Scientist: The target is a flagellar protein, or possibly one domain of it: MDKIRFQQHIQQLQPTLRQQSIARPSAPTSKQSFSQELEKATSSHQLKISKHASVRLNERNIHIDEKQWQRITDKVFEARSKGVNDSLVLTDQAALIVSAKNATVITAMDRNEAKDQLFTNIDGTIVLT

The starting design is a 63-residue minibinder: PPSGILTRSGLIDLLAQDDDEARDRILAYVRAGRISRSALELYRNNFTDGWPEVNAEVERLAQ

Computed backbone of the complex, before any changes:
Amino acid sequence: MDKIRFQQHIQQLQPTLRQQSIARPSAPTSKQSFSQELEKATSSHQLKISKHASVRLNERNIHIDEKQWQRITDKVFEARSKGVNDSLVLTDQAALIVSAKNATVITAMDRNEAKDQLFTNIDGTIVLT
Amino acid sequence: PPSGILTRSGLIDLLAQDDDEARDRILAYVRAGRISRSALELYRNNFTDGWPEVNAEVERLAQ
């Protein structure tokens, strides 16, 4: 049964005022993370995190909250609009290599690892605090 | 075995794809020695603890 039944069910559901509560202003598909759905609705830009990067973030105990991810995403797409293909993103906890072309975090490391790392083939640098 | 050379740009695309297919394709290029110097250097310099089997082959080629 799809959304159309929802409209037709209104005429079947009795003359209660619940119709306004079923207008669905807030919960079209809540199986997904609610934060993720709001992010999609407000930005259309979404940064993918590769499995490799995700494993590294977890193994290094690097925690980046959703607000910081949005800041990173916004800067990566800004860099892409300026012709950057591959970005180094530095936060106070981590260094990320991000392909702006693929909108994907390719790898991650903690700041101690980044301290001694040679970054080659990077055409943009994003520093966030 | 792949017939072309994995370029730096191609490597980045596969690293962004980041699935078992991408790993296997990178591994096939590296095992065949069909990877450009700049791509090899990118991997060695920026992906020090990537896929263990790819890492081993990359280090073999780099010596």

Where do they meet?

Colleague: The site spans target helices carrying Lys51, His52, Arg56, Lys101 and Asn102, strands carrying Asp86, Ile97, Thr104, Ile106 and Thr107, and loop residues such as Ser50 and Asn121. The binder faces it mainly with helix 1, the loop after it, and the loop after helix 3. All structures and binding effects here are computed, and none is measured experimentally.

Scientist: What does A16I do in the binder's helix 1?

Colleague: It is predicted to weaken binding. Ala16 rests against target Asn102 and Thr104 and makes a backbone hydrogen bond to target Lys48. With isoleucine, the binder cannot be placed reliably, which suggests too little room for a branched side chain. The start remains the running best.

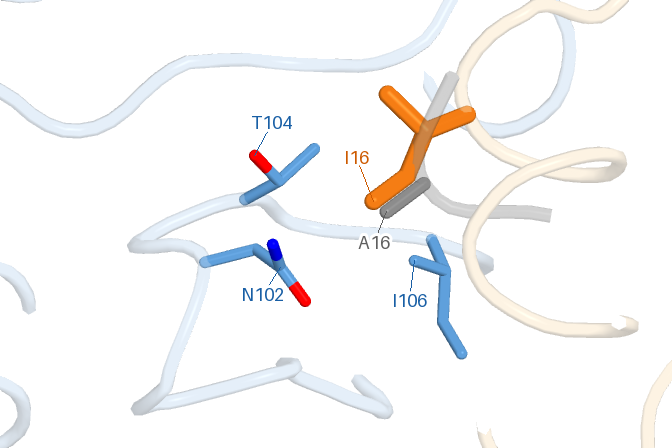
A16I near target Asn102, Thr104 and Ile106, with the old side chain gray, the new one orange and target residues blue. The close-ups each come from a single predicted structure, whose polar contacts are dashed; the text goes by what most predictions agree on, which may be fewer bonds.

Scientist: And T48N, in the loop after helix 3?

Colleague: That design is predicted to bind better and becomes the running best. Threonine and asparagine both only graze target Arg56, so the contacts do not explain the gain.

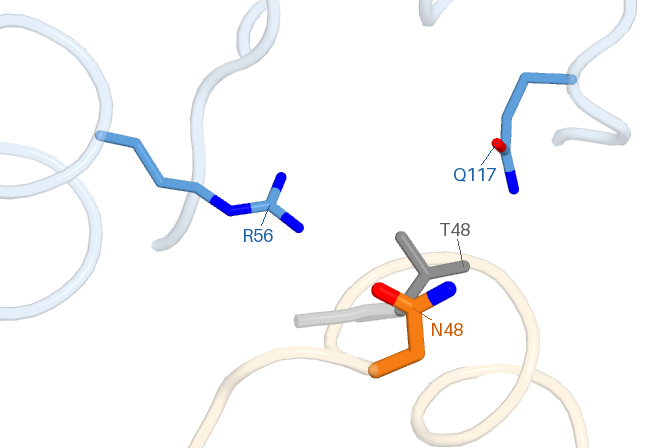
T48N with target Arg56 and Gln117.

Scientist: How does R8S in helix 1 fare?

Colleague: Predicted affinity increases, and Ser8 is carried forward. Arg8 forms a salt bridge with target Asp86 and lies against target Asn121, hydrogen bonding to its backbone. Serine keeps only the packing. Perhaps confining a long, flexible arginine costs more here than its polar contacts repay.

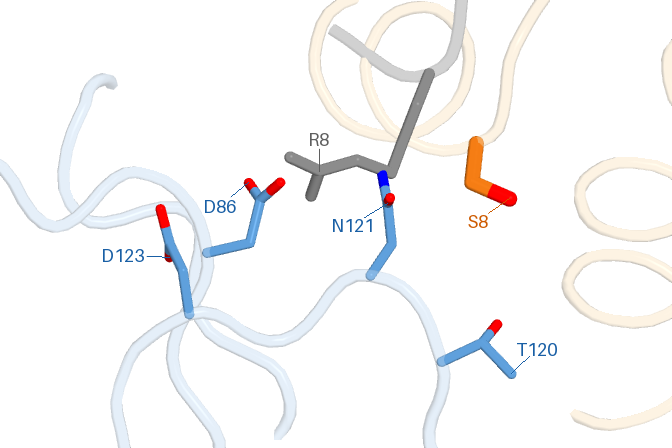
R8S beside target Asp86, Thr120, Asn121 and Asp123.

Scientist: What about D13R/F47N, in helix 1 and the loop after helix 3?

Colleague: The pair is predicted to bind far worse and is dropped. Asp13 makes a salt bridge to target Lys101 and a hydrogen bond to Asn102, while Phe47 covers target Ile106 and Thr107. The variant has no dependable bound arrangement. Arginine could repel the lysine, and asparagine gives up hydrophobic surface, but their effects cannot be separated.

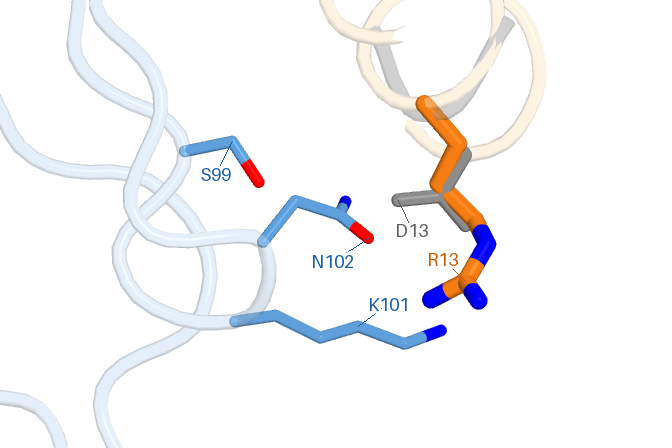
D13R, laid onto the earlier design's pose, near target Ser99, Lys101 and Asn102.

Scientist: And L15G/N46L, in the same two segments?

Colleague: This is computed to be strongly unfavorable, so neither is kept. Leu15 brushes target Ser50 and Ile106. Asn46 makes backbone hydrogen bonds to target Arg56 and Thr107 and touches Ile97. The variant's placement is too uncertain to assign contacts. Glycine may destabilize the helix, leucine may suit the partly polar surroundings poorly, or both.

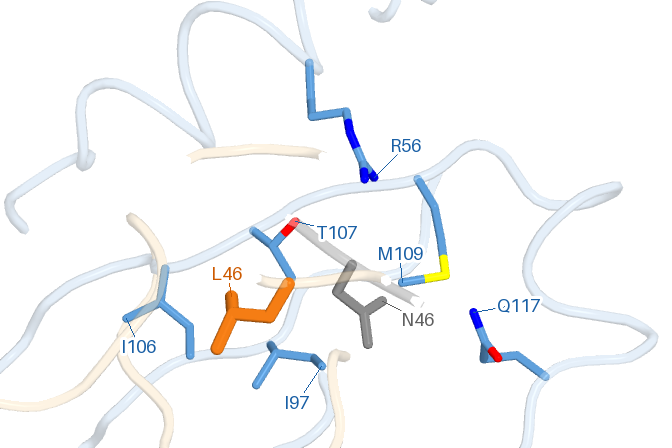
N46L among target Arg56, Ile97, Thr107 and Met109.

Scientist: What happens with D18Q, in the loop after helix 1?

Colleague: Predicted affinity decreases, and Asp18 stays. Aspartate sits against target Ser50 and Lys51 and hydrogen bonds to the Lys51 backbone. Glutamine keeps that bond and the Ser50 contact but loses the packing against Lys51. A short, negative side chain plausibly fits better beside this lysine.

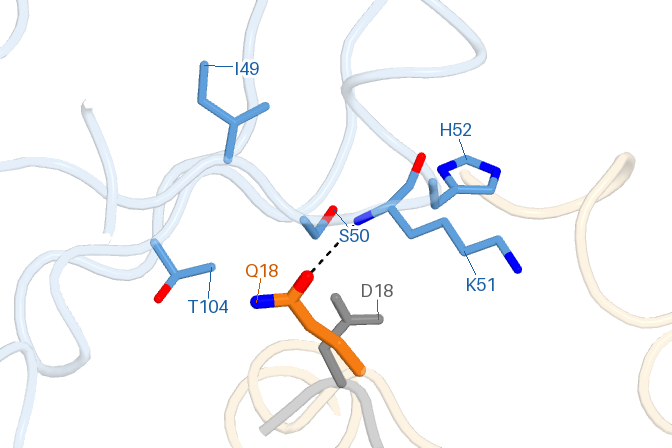
D18Q next to target Ser50, Lys51 and His52.

Scientist: What about F47P/N48I, neighbors in the loop after helix 3?

Colleague: Together they are predicted to strengthen binding, giving a new running best. Pro47 exchanges phenylalanine's packing on target Ile106 and Thr107 for a backbone hydrogen bond to Arg56. Ile48 lies against target His52, whereas asparagine only skimmed Arg56.

Elsewhere, binder Asp18 gains a salt bridge and a backbone hydrogen bond with target Lys51. Binder Asn46 loses its backbone bonds to Arg56 and Thr107, and binder Asp49 loses its salt bridge to Arg56. The loop seems to settle differently, though this design alone cannot credit either substitution.

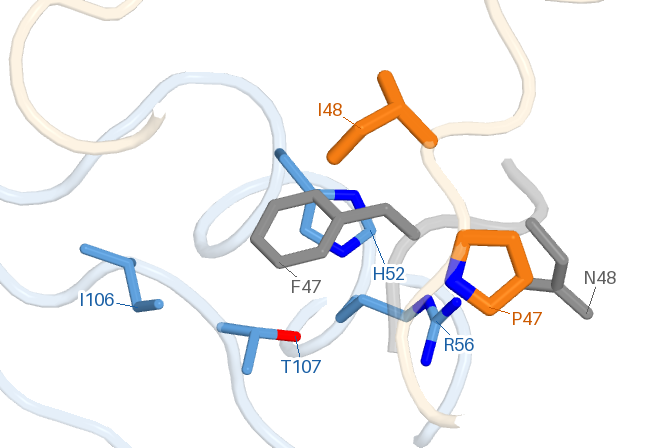
F47P/N48I with target His52, Arg56, Ile106 and Thr107.

Scientist: How does I48L compare?

Colleague: It is predicted to bind worse, so Ile48 is retained. Both isomers contact target His52, but with leucine, binder Asp18 loses its salt bridge and a backbone hydrogen bond to target Lys51. Isoleucine's branching close to the backbone may help position the binder for those contacts.

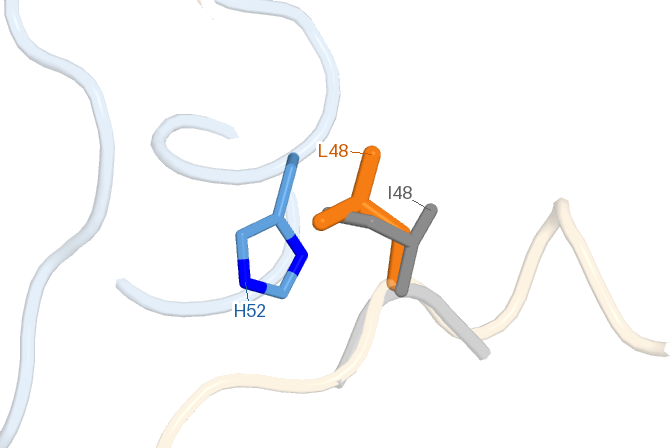
I48L beside target His52.

Scientist: And P47E, one residue earlier?

Colleague: Predicted affinity decreases sharply, and proline stays. The backbone hydrogen bond moves from target Arg56 to His52, and binder Asp18 loses its salt bridge to target Lys51. Proline restricts backbone rotation, so replacing it may let the loop slip from a useful shape.

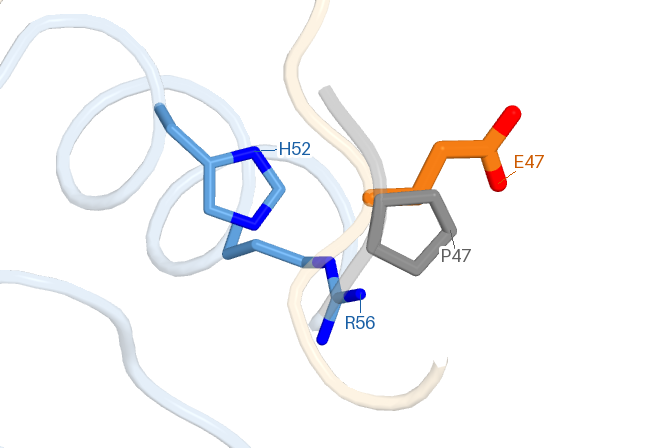
P47E near target His52 and Arg56.

Scientist: What does L42G do in helix 3?

Colleague: It is predicted to be about neutral and is not adopted. Leu42 hardly reaches target Ile97 and Asn121. Gly42 and binder Ser38 form backbone hydrogen bonds to target Thr120, and binder Asn45 bonds to the backbone of target Leu118. Binder Asp18 loses its salt bridge, however, so gains and losses may cancel.

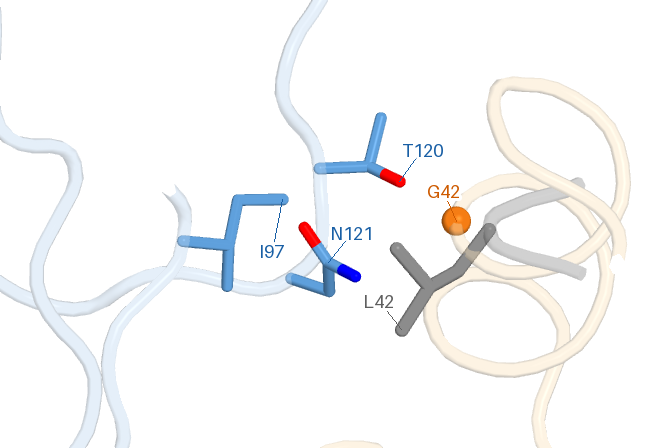
L42G with target Ile97, Thr120 and Asn121.

Scientist: How about D13N/N46L?

Colleague: It is predicted to be highly deleterious, leaving the running best unchanged. Asp13 pairs with target Lys101 and hydrogen bonds to Asn102, while Asn46 now touches and hydrogen bonds to target Thr107. No trustworthy complex emerges once the charge at 13 and the amide at 46 are removed. Both designs containing N46L fare poorly, but neither isolates it.

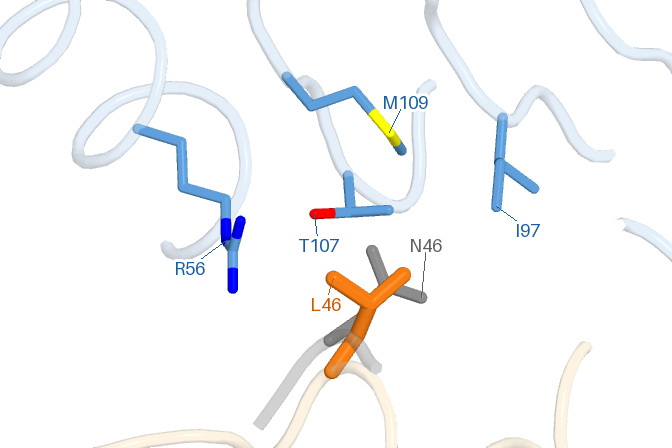
N46L near target Arg56, Ile97, Thr107 and Met109.

Scientist: And S8A/S38A, in helices 1 and 3?

Colleague: Predicted affinity is about the same, and both serines stay. In the running best, Ser8 both touches and hydrogen bonds to target Asn121, and alanine preserves the packing. Ser38 only brushes Asn121, while Ala38 has no consistent target contact. Neither hydroxyl appears to add much.

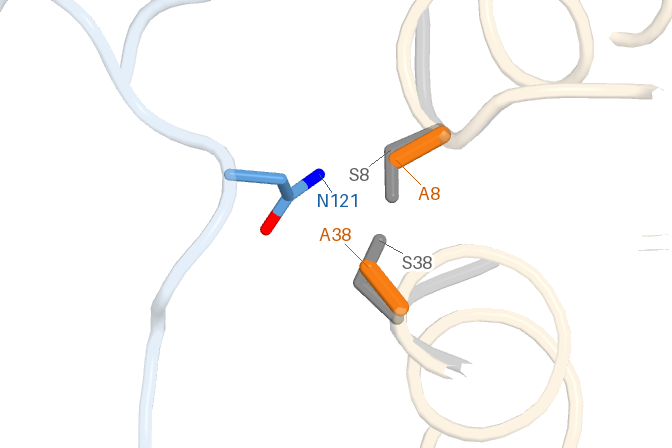
S8A/S38A with target Asn121.

Scientist: What does S8A do alone?

Colleague: It too is predicted to be neutral, and Ser8 remains. Alanine again sits against target Asn121 without the hydrogen bond. Since serine outperforms arginine and alanine matches serine, small size probably matters more here than polarity.

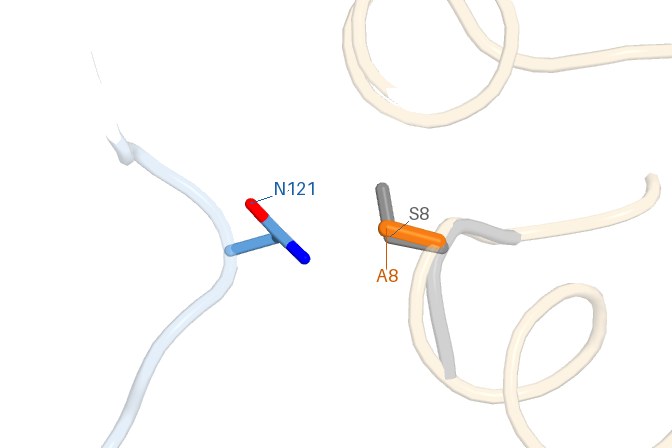
S8A beside target Asn121.

Scientist: What about the two loop substitutions S3N/I48P?

Colleague: The combination is computed to be unfavorable and is set aside. Neither residue at position 3 steadily contacts the target, and Pro48 meets target His52 as isoleucine does. Position 48 is the likelier cause because it lies at the interface, but the contacts do not settle this.

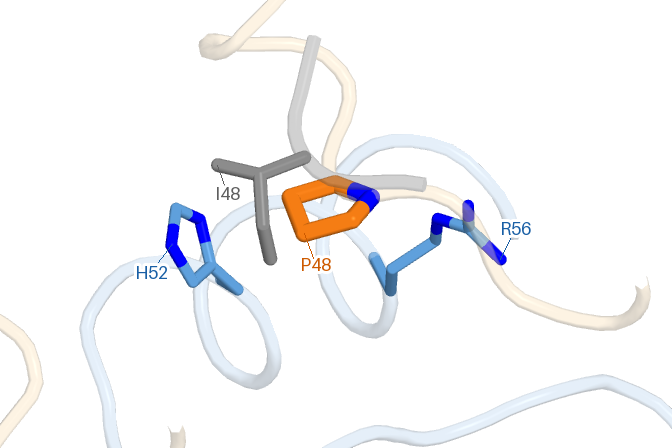
I48P near target His52 and Arg56.

Scientist: And P47F, restoring the starting residue?

Colleague: It is predicted to weaken binding, so Pro47 is kept. Phenylalanine regains target Ile106 and Thr107 in place of proline's backbone bond to Arg56. Binder Asp49 recovers its Arg56 salt bridge, and binder Asn46 shifts its packing from target Thr107 to Ile97. But binder Asp18 loses its salt bridge and a backbone bond to target Lys51. This isolates a benefit of proline alongside Ile48, and suggests that loop shape outweighs aromatic packing.

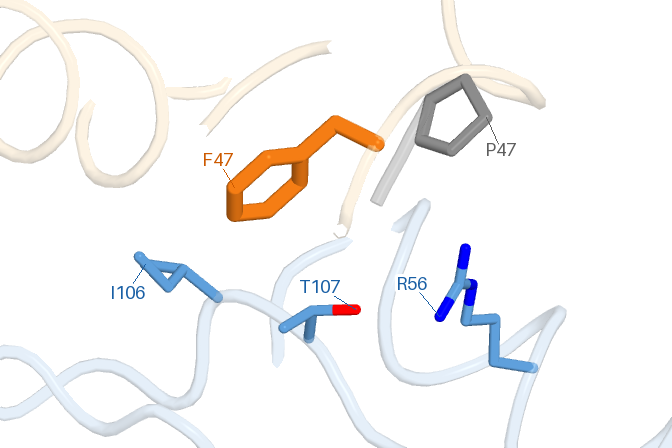
P47F with target Arg56, Ile106 and Thr107.

Scientist: What does D49Y do, further along that loop?

Colleague: The design is predicted to bind worse, and Asp49 stays. Aspartate lies near target Glu59, another negative charge, whereas tyrosine removes that pairing and leans on target Arg56. The exchange looks helpful, so the contacts leave this result unexplained.

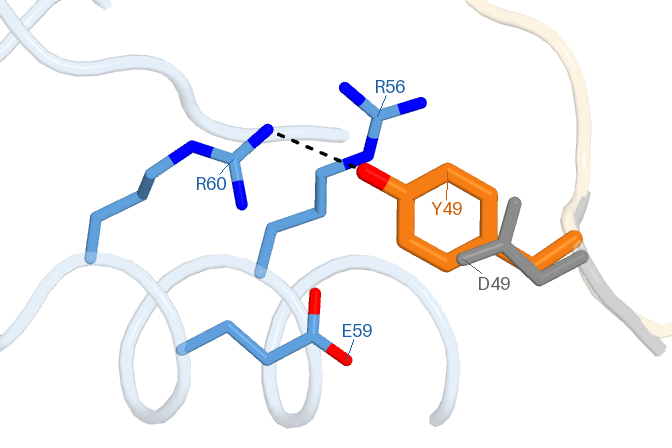
D49Y among target Arg56, Glu59 and Arg60.

Scientist: How does D18N fare?

Colleague: It is predicted to weaken binding greatly and is not kept. Asp18 nestles against target Ser50 and Lys51, holding the latter through backbone hydrogen bonding and a salt bridge. Asparagine has nearly the same shape but no charge, and yields no reliable placement. Together with D18Q, this points to a need for the carboxylate.

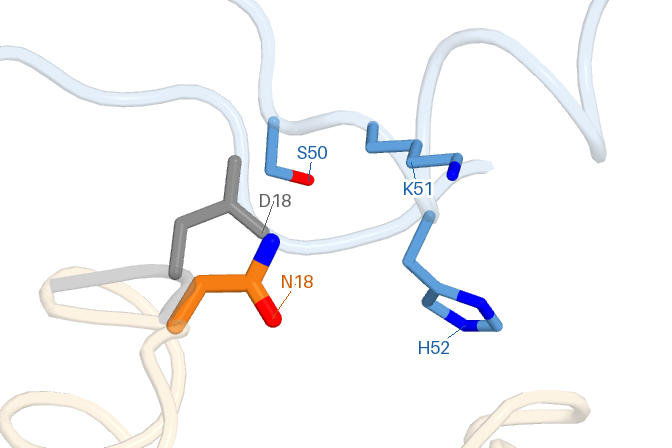
D18N next to target Ser50, Lys51 and His52.

Scientist: And I48H?

Colleague: Predicted affinity decreases, so isoleucine remains. Histidine still contacts target His52, binder Asp49 gains a salt bridge to target Arg56, and binder Asp18 gains a bond to the His52 backbone. Yet Asp18 loses its packing, salt bridge and a backbone bond with target Lys51. As with leucine, the cost may arise away from the substituted residue.

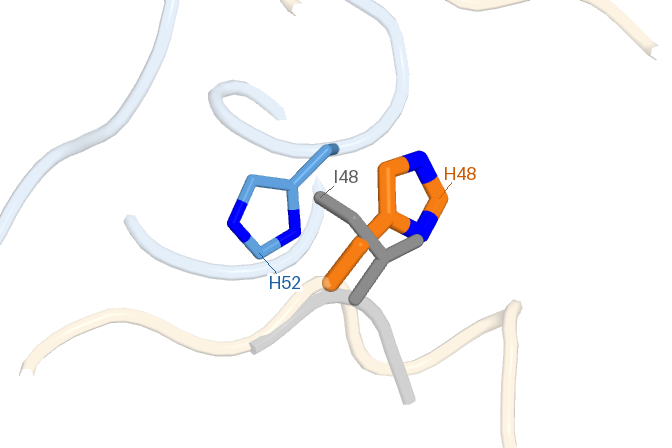
I48H beside target His52.

Scientist: What happens with L15Y/N46T?

Colleague: It is predicted to bind far worse and is dropped. Tyr15 keeps leucine's contact with target Ile106 and adds His52. Thr46 lacks asparagine's hydrogen bond to target Thr107, instead resting on Arg56 and Thr107 and making a backbone bond to His52. Binder Asp18 loses its salt bridge, and binder Pro47 its bond to Arg56. Either substitution could be displacing the interface.

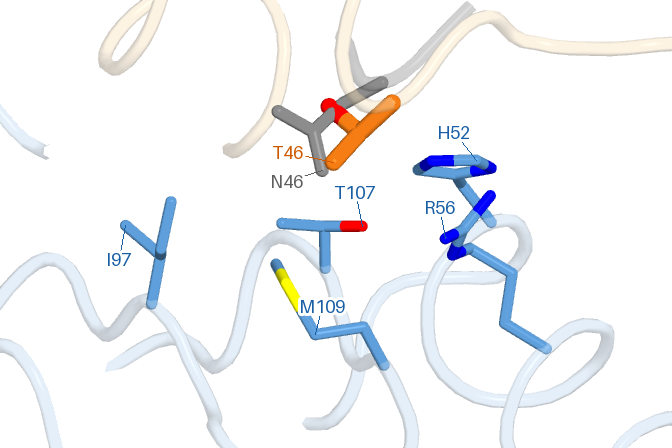
N46T with target His52, Arg56, Ile97 and Thr107.

Scientist: Which design is best overall?

Colleague: The one carrying R8S/F47P/T48I relative to the start, with position 48 passing through asparagine. It is predicted to bind far better than the start, and its interface is modelled with confidence. Its sequence is: PPSGILTSSGLIDLLAQDDDEARDRILAYVRAGRISRSALELYRNNPIDGWPEVNAEVERLAQ

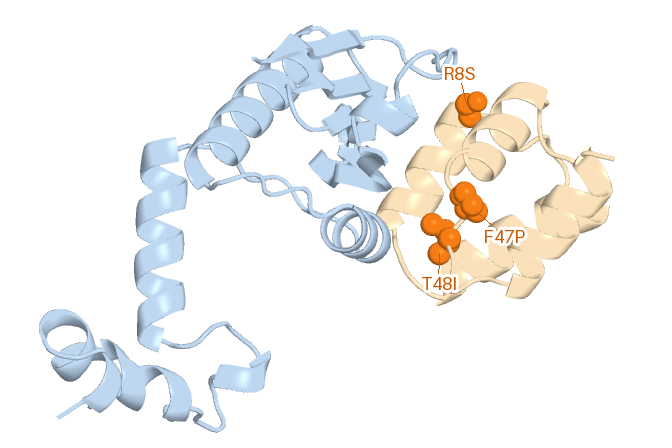
The whole final complex, with the target pale blue, the binder pale orange and side chains that differ from the start as orange spheres.

Scientist: So what does this target want from a binder?

Colleague: Along helix 1, the predictions favor a small residue at 8 against target Asn121, and alanine over isoleucine at 16 against target Asn102 and Thr104. The best design also sets Ser9 against target Asp86, Ile12 and Leu15 against target Ile106, and Asp13 against target Lys101 and Asn102, though none of these is varied alone.

In the binder's loops, they favor aspartate at 18 for target Lys51, proline at 47 by target Arg56, and isoleucine at 48 on target His52. Asn46, facing target Thr107, seems worth keeping, although that evidence comes only from paired substitutions.

They disfavor arginine at 8, neutral amides at 18, glutamate or phenylalanine at 47, leucine or histidine at 48, and tyrosine at 49. Extra local contacts often bring no predicted gain, particularly when binder Asp18 loses its hold on target Lys51.